Shaping a minibinder against a NifB/NifX family protein

A tryptophan stands out on the target's binding surface, on a helix just past a proline-containing loop, with methionines and a strand nearby. The target is a NifB/NifX family molybdenum-iron cluster-binding protein from Paenibacillaceae, possibly one domain of it, and the binder is an 84-residue helical miniprotein. All structures and outcomes here are computed, and none has been tested experimentally.

Target sequence: MKIAFASINGKYLDCHFGQCSSFSIFSFSANGYKWLESRSMPEYSEETHGHERIQSRVDAIRDCKLLFVSTIGNEAVQRLMNAGIMTIKVNAGTEIIAQLEKMRLMLMEHPPLWLLRAMLRSDDDEKGEEA

Starting binder: SSFLEEFGFDESDFSEENKEKREEIMEEFEAVLEDPEEVYEKEEELYDVLEDLVEEGGEDDSPLLSLFQEIFSYLMQLIAEMLQ

Modelled complex:
Amino acid sequence: MKIAFASINGKYLDCHFGQCSSFSIFSFSANGYKWLESRSMPEYSEETHGHERIQSRVDAIRDCKLLFVSTIGNEAVQRLMNAGIMTIKVNAGTEIIAQLEKMRLMLMEHPPLWLLRAMLRSDDDEKGEEA
Amino acid sequence: SSFLEEFGFDESDFSEENKEKREEIMEEFEAVLEDPEEVYEKEEELYDVLEDLVEEGGEDDSPLLSLFQEIFSYLMQLIAEMLQ
Repeated sequence: MKIAFASINGKYLDCHFGQCSSFSIFSFSANGYKWLESRSMPEYSEETHGHERIQSRVDAIRDCKLLFVSTIGNEAVQRLMNAGIMTIKVNAGTEIIAQLEKMRLMLMEHPPLWLLRAMLRSDDDEKGEEA
Repeated sequence: SSFLEEFGFDESDFSEENKEKREEIMEEFEAVLEDPEEVYEKEEELYDVLEDLVEEGGEDDSPLLSLFQEIFSYLMQLIAEMLQ
């Protein structure tokens, strides 16, 4: 499955979802995790509606099942959950790799149901694309 | 009530329409606070409430989804600490 991290530098979670300039994208499976790409967000040059900023970011990670972020507003959480993207809020300055290691430990030791369901939905999406 | 305040919420943030769902979420989460191992048994019920909110959700559900997100984030940290 794909996991998005709201990060300026690809190392730390330290930006607001609605203002984040990029997302770091990882694959996650029983075999571990792998960096895939950095997705840059366009800069808004003027005061635009906040919902346009939020929606463009949701669209940019719509293929992900999980988002890690340090700061996020209520509207963004609602839009992400409506898109099937589970949001996990962590302390600002948390390392991306540290979160991926926590998830790997959960999967190996005692995976919670939401993690298993997220991985199962990703497998179905991949099968559908190949067909 | 004091539990909601720890997560930065007030009862006035929630509509009367969502009060029953909020109370259901809080009841399940309080059980996990008393016995952290119950997180794996209670998560299914919390996830079912989330699915209902997303399917039936209106604009008034935004604070309830944010409460669920805060609880879910806390549960992930709790699980990671228990497994260390």

The binder's third helix lies along the target's M81, M86 and the stretch from H110 to R117, which includes that tryptophan, W114. Its fourth helix runs from the target's N74, across the strand bearing I88 and K89, to M106. Every change is in the binder, and each mutant is built on the running best and compared with it.

1. E70L is predicted to be strongly deleterious. The binder's E70 forms a salt bridge with the target's K89, which leucine cannot do, and the mutant cannot be placed reliably on the target. The charge pair probably helps position the fourth helix, so E70 stays.

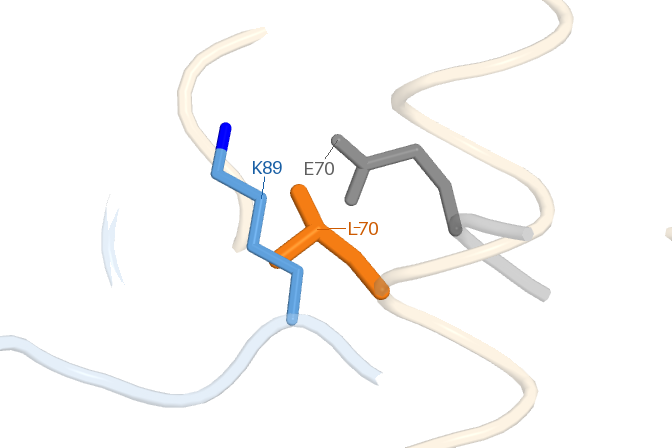
E70L beside the target's K89, with the old side chain gray, the new one orange and target residues blue. In every panel, a dashed line is a polar contact in that particular model; the discussion ignores those that don't recur across predictions.

2. I79H ranks far higher. Isoleucine on the fourth helix rests against the target's M106 and P112. Histidine keeps both contacts and adds a hydrogen bond to the backbone of the target's H110, while the binder's Y40 gives up its own bond there. A ring that can both pack and hydrogen bond seems to suit the edge of this loop. This mutant becomes the running best.

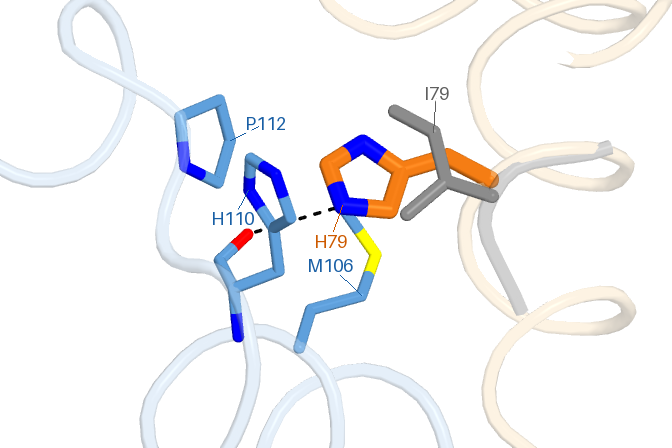
I79H with the target's M106, H110 and P112.

3. With Q77E, predicted affinity falls. The binder's Q77, on the fourth helix, hydrogen bonds to the target's Q99 and K102. Glutamate makes a salt bridge to K102 but loses Q99, and the binder's S73 slips off the target's I88. The new charge pair may not repay the cost of stripping water from a carboxylate. Glutamine is retained.

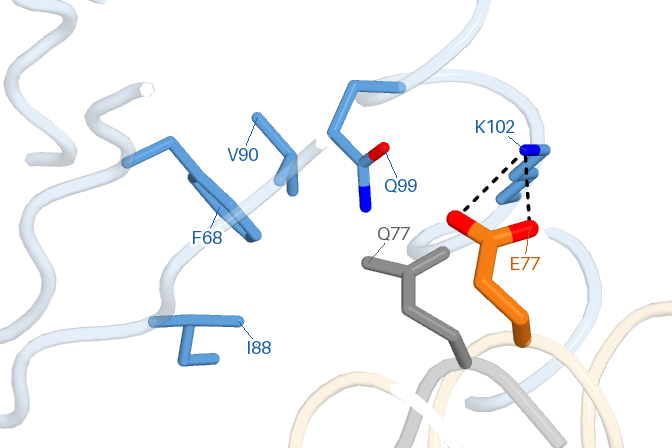
Q77E with the target's F68, I88, V90, Q99 and K102.

4. Y47M with F68E scores far below the running best. The binder's Y47, on the third helix, lies against the target's M86 and W114, while the binder's F68 has no consistent target contact. The mutant yields no trustworthy complex. Losing the tyrosine ring could be responsible, as could a charge that disturbs the binder's own packing. Neither change is kept.

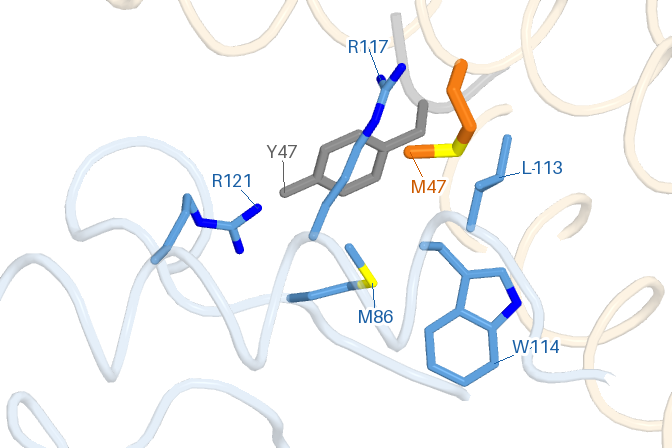
Y47M with the target's M86, L113, W114, R117 and R121.

5. E43L together with Q77H ranks far lower. The binder's E43 touches the target's P112 and W114 and hydrogen bonds to the latter, whereas leucine keeps only P112. Histidine at binder position 77 still bonds to the target's K102 but not Q99. Both sites lose polar contacts, so the blame cannot be assigned, and both changes are dropped.

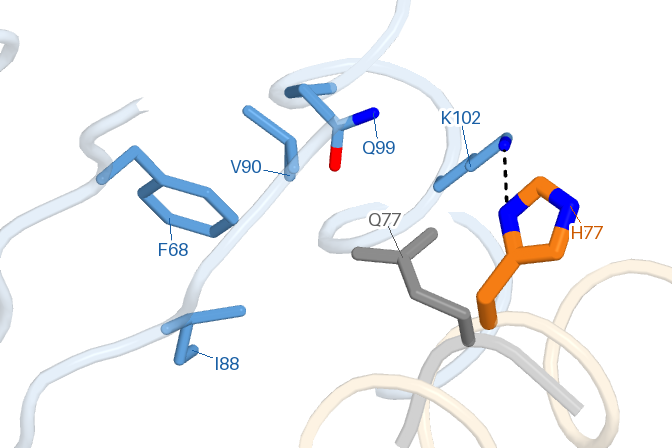
Q77H with the target's F68, I88, V90, Q99 and K102.

6. S62A plus Q69A is predicted to be beneficial. On the fourth helix, S62 only grazes the target, while alanine settles against the target's N74 and Q78. The binder's Q69 leans on the target's V77 and T87; alanine instead meets K89 and makes a backbone-to-backbone hydrogen bond with it. Small side chains may let the helix sit closer, though neither change is tested alone. Both join the running best.

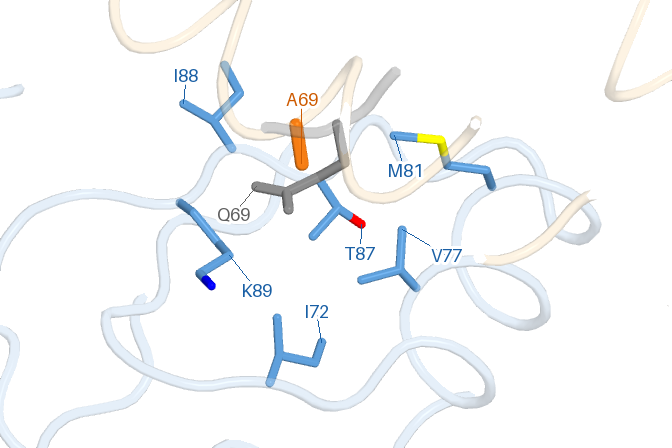
Q69A with the target's I72, V77, M81, T87, I88 and K89.

7. S73D brings a large fall in predicted affinity. The binder's S73 hydrogen bonds to the backbone of the target's K89, while aspartate only brushes I88 and K89. The binder's E43 also loses the target's W114. A charged group that cannot replace the hydroxyl's bond is probably a poor fit this close to the strand, and serine remains.

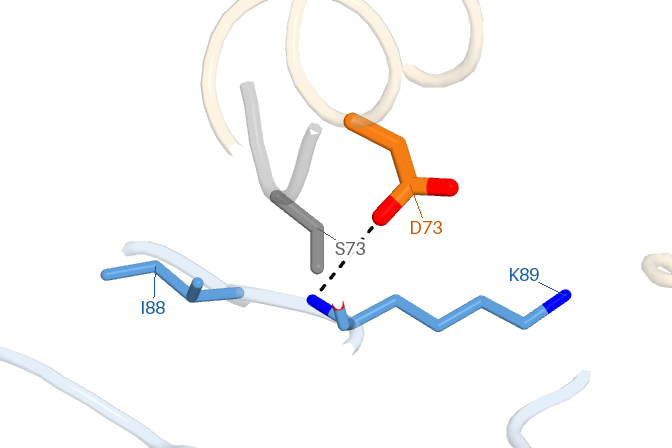
S73D near the target's I88 and K89, with the old binder laid onto the new pose.

8. E44R scores below the running best. On the third helix, E44 touches the target's L113 and forms a salt bridge with R117. Arginine keeps the L113 contact but puts a positive charge beside R117. Trading attraction for repulsion is the likely cost, so E44 is kept.

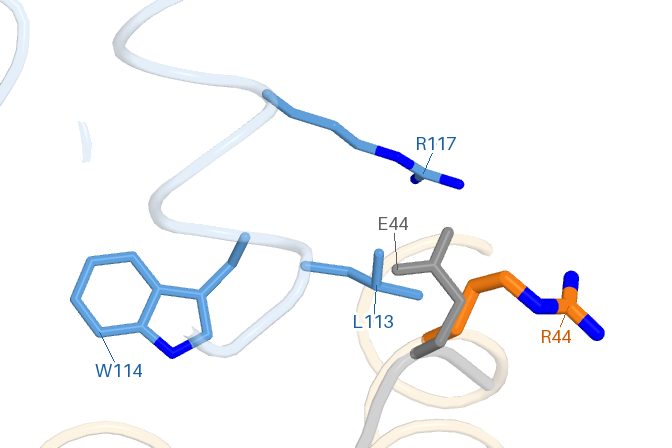
E44R with the target's L113, W114 and R117.

9. For Y47N, the predicted effect is severely deleterious. The binder's tyrosine covers the target's M86 and W114 and here also hydrogen bonds to R121. With the much smaller asparagine, no dependable binding pose emerges. Together with mutant 4, this suggests the patch needs a large aromatic side chain. Y47 stays.

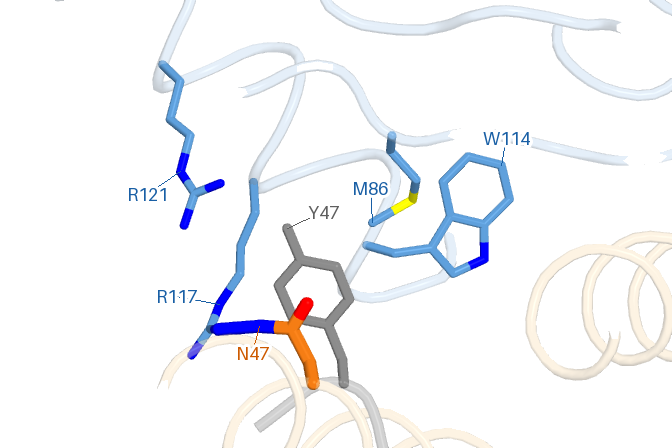
Y47N with the target's M86, W114, R117 and R121.

10. V54P ranks far below the running best and is discarded. Valine on the third helix rests on the target's M81, while proline makes no lasting contact. The binder's L50 also leaves the target's M86, and E43 leaves W114. Proline lacks the amide hydrogen a helix needs, so a distorted helix could explain these wider losses.

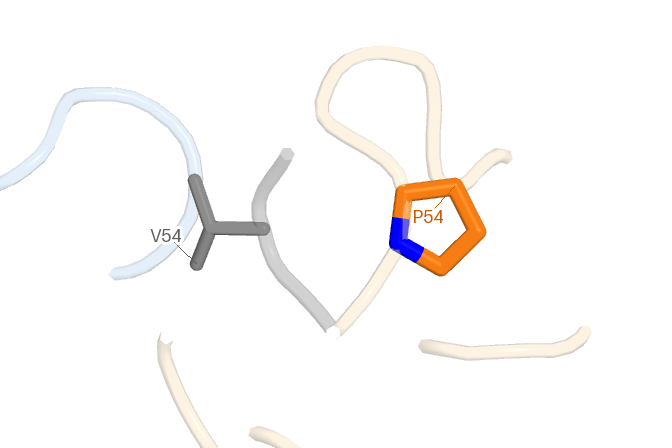
V54P, with the old binder laid onto the new pose and no target residue close enough to draw.

11. Combining L65M and A69W lowers predicted affinity sharply. The binder's L65 touches the target's Q78 and M81, but methionine keeps only Q78. Tryptophan reaches the target's I72, V77, T87 and K89 and bonds to the T87 backbone, yet alanine's backbone bond to K89 is gone. The broader contact does not rescue the pair, perhaps because the ring props the helix away. Neither change carries forward.

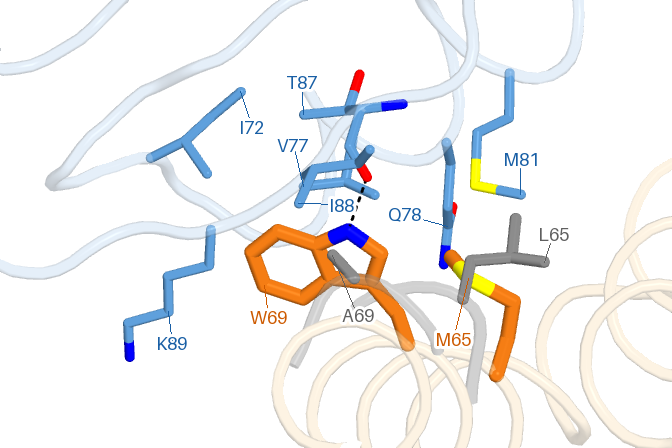
A69W and L65M with the target's I72, V77, Q78, M81, T87, I88 and K89.

12. Q77L is predicted to be neutral. The binder's glutamine hydrogen bonds to the target's K102, which leucine hardly reaches, while the binder's M76 gains contact with the target's I88. That bond therefore looks dispensable, and the trouble in mutant 3 more likely comes from the added charge. The running best keeps Q77.

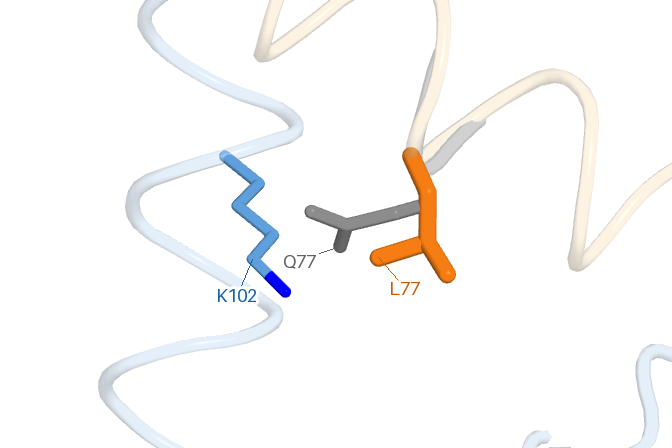
Q77L beside the target's K102.

13. E38K scores above the running best and replaces it. Neither side chain at this third-helix position has a persistent target contact. Elsewhere, the binder's E43 gains the target's P112, E44 bonds to the L113 backbone and M76 meets I88, while Y40 loses contacts with the H110 to P112 loop. The effect is presumably indirect, and these shifts do not clearly explain it.

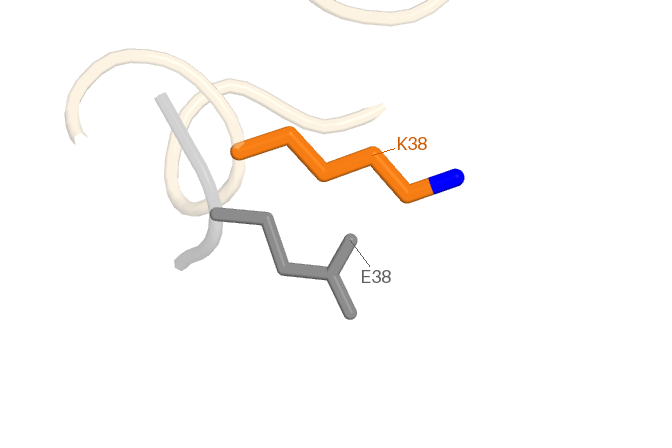
E38K, with the old binder laid onto the new pose and no target residue near enough to draw.

14. A69W paired with H79S ranks far lower. The binder's A69 sits tight against the target's K89, and H79 contacts M106, P112 and the H110 backbone. The mutant has no credible docked arrangement. Crowding at one site and a gap at the other are both plausible, but cannot be separated. A69 and H79 remain.

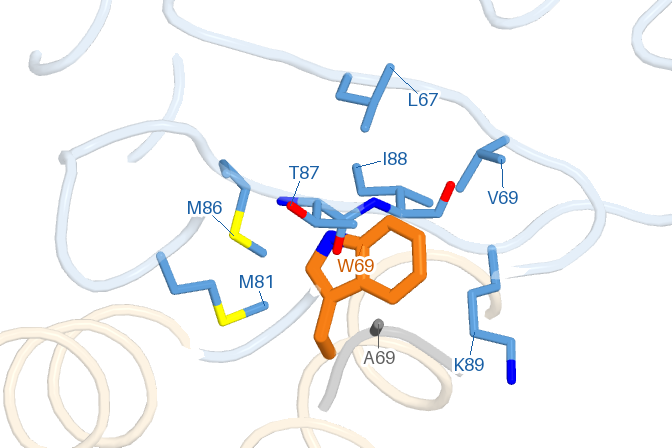
A69W with the target's L67, V69, M81, M86, T87, I88 and K89, the mutant laid onto the earlier design's pose.

15. E59P leaves predicted affinity about unchanged. The position lies in the loop between the binder's third and fourth helices, and both residues merely skim the target's Q78. A peripheral loop probably accommodates proline more easily than the helix in mutant 10. The change is not adopted.

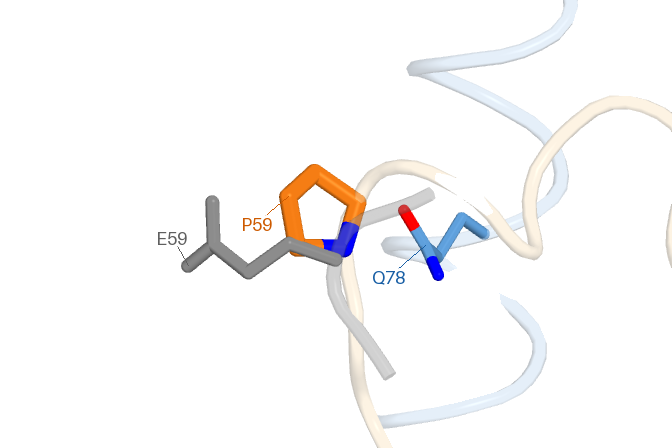
E59P beside the target's Q78.

16. E43Q is predicted to be deleterious. In the running best, the binder's E43 lies against the target's P112; glutamine instead touches and hydrogen bonds to W114. The new bond does not explain a loss. Since leucine in mutant 5 also removes the charge, an acid may be preferred near this arginine-bearing target helix. E43 is retained.

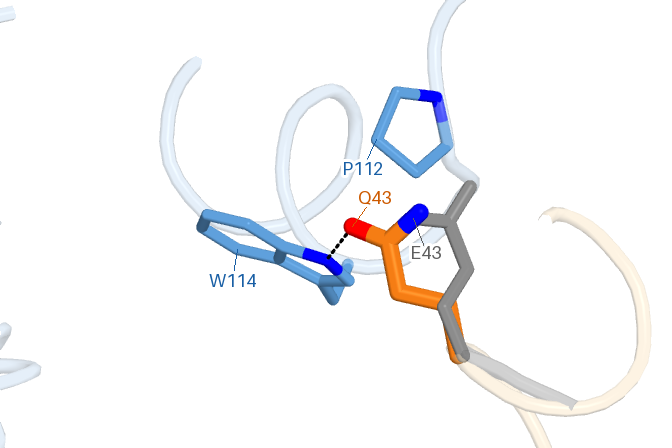
E43Q with the target's P112 and W114.

17. F72V scores far below the running best and is rejected. Phenylalanine on the fourth helix spans the target's M86 and W114. Valine touches I88 and W114 but loses M86, and the binder's E43 and E44 lose contacts with the target's P112 and L113. The short, branched side chain likely underfills this hydrophobic patch.

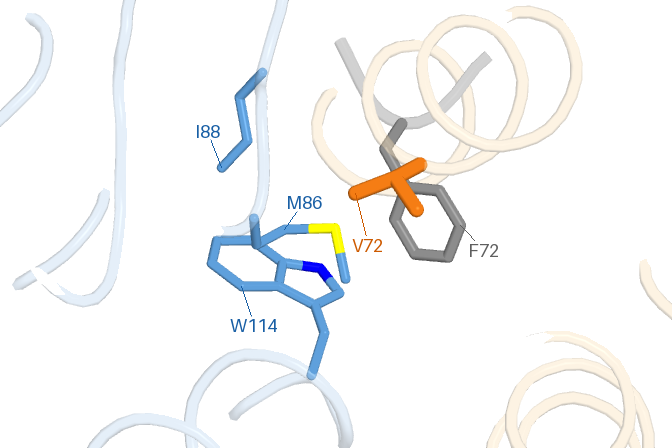
F72V with the target's M86, I88 and W114.

The best design overall is mutant 13, which carries E38K, S62A, Q69A and I79H. It ranks far above the starting binder and has a confidently predicted interface.

Final binder: SSFLEEFGFDESDFSEENKEKREEIMEEFEAVLEDPEKVYEKEEELYDVLEDLVEEGGEDDAPLLSLFAEIFSYLMQLHAEMLQ

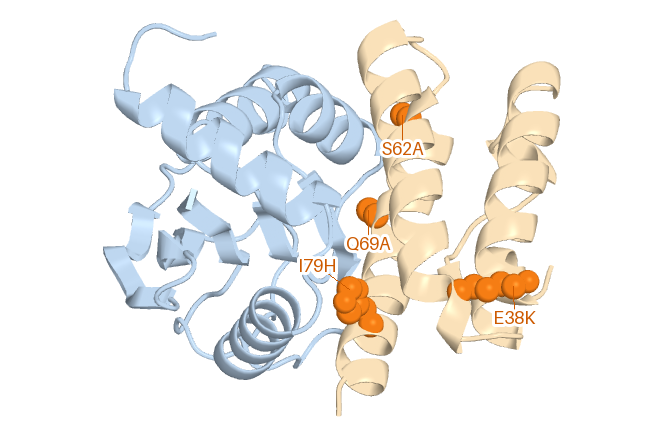
The final complex, with the target pale blue, the binder pale orange and side chains that differ from the start as orange spheres.

The predictions favor a binder that covers the target's M86 and W114 with large aromatics, here Y47 and F72. Around them, the binder's L50, V54 and L65 meet the target's M81, and M76 lies among the target's F68, I88, M103, M106 and W114, although M76 and L50 are never varied. At binder position 79, histidine is favored for combining packing with a bond to the target's H110 backbone.

Along the fourth helix, the predictions favor small residues: alanines at binder positions 62 and 69, supported as a pair, and serine at 73 to bond with the target's K89 backbone. Acids are preferred at binder position 70, opposite the target's K89, and at 43 and 44, near the helix carrying R117. Lysine is favored at 38 for unclear reasons, while 59 tolerates proline and 77 tolerates leucine.

The changes to avoid, by these predictions, are shrinking the binder's interface aromatics, putting acids at 73 or 77, placing a positive charge beside the target's R117, and introducing proline at 54. Tryptophan at 69 is also suspect, though it only appears alongside other changes.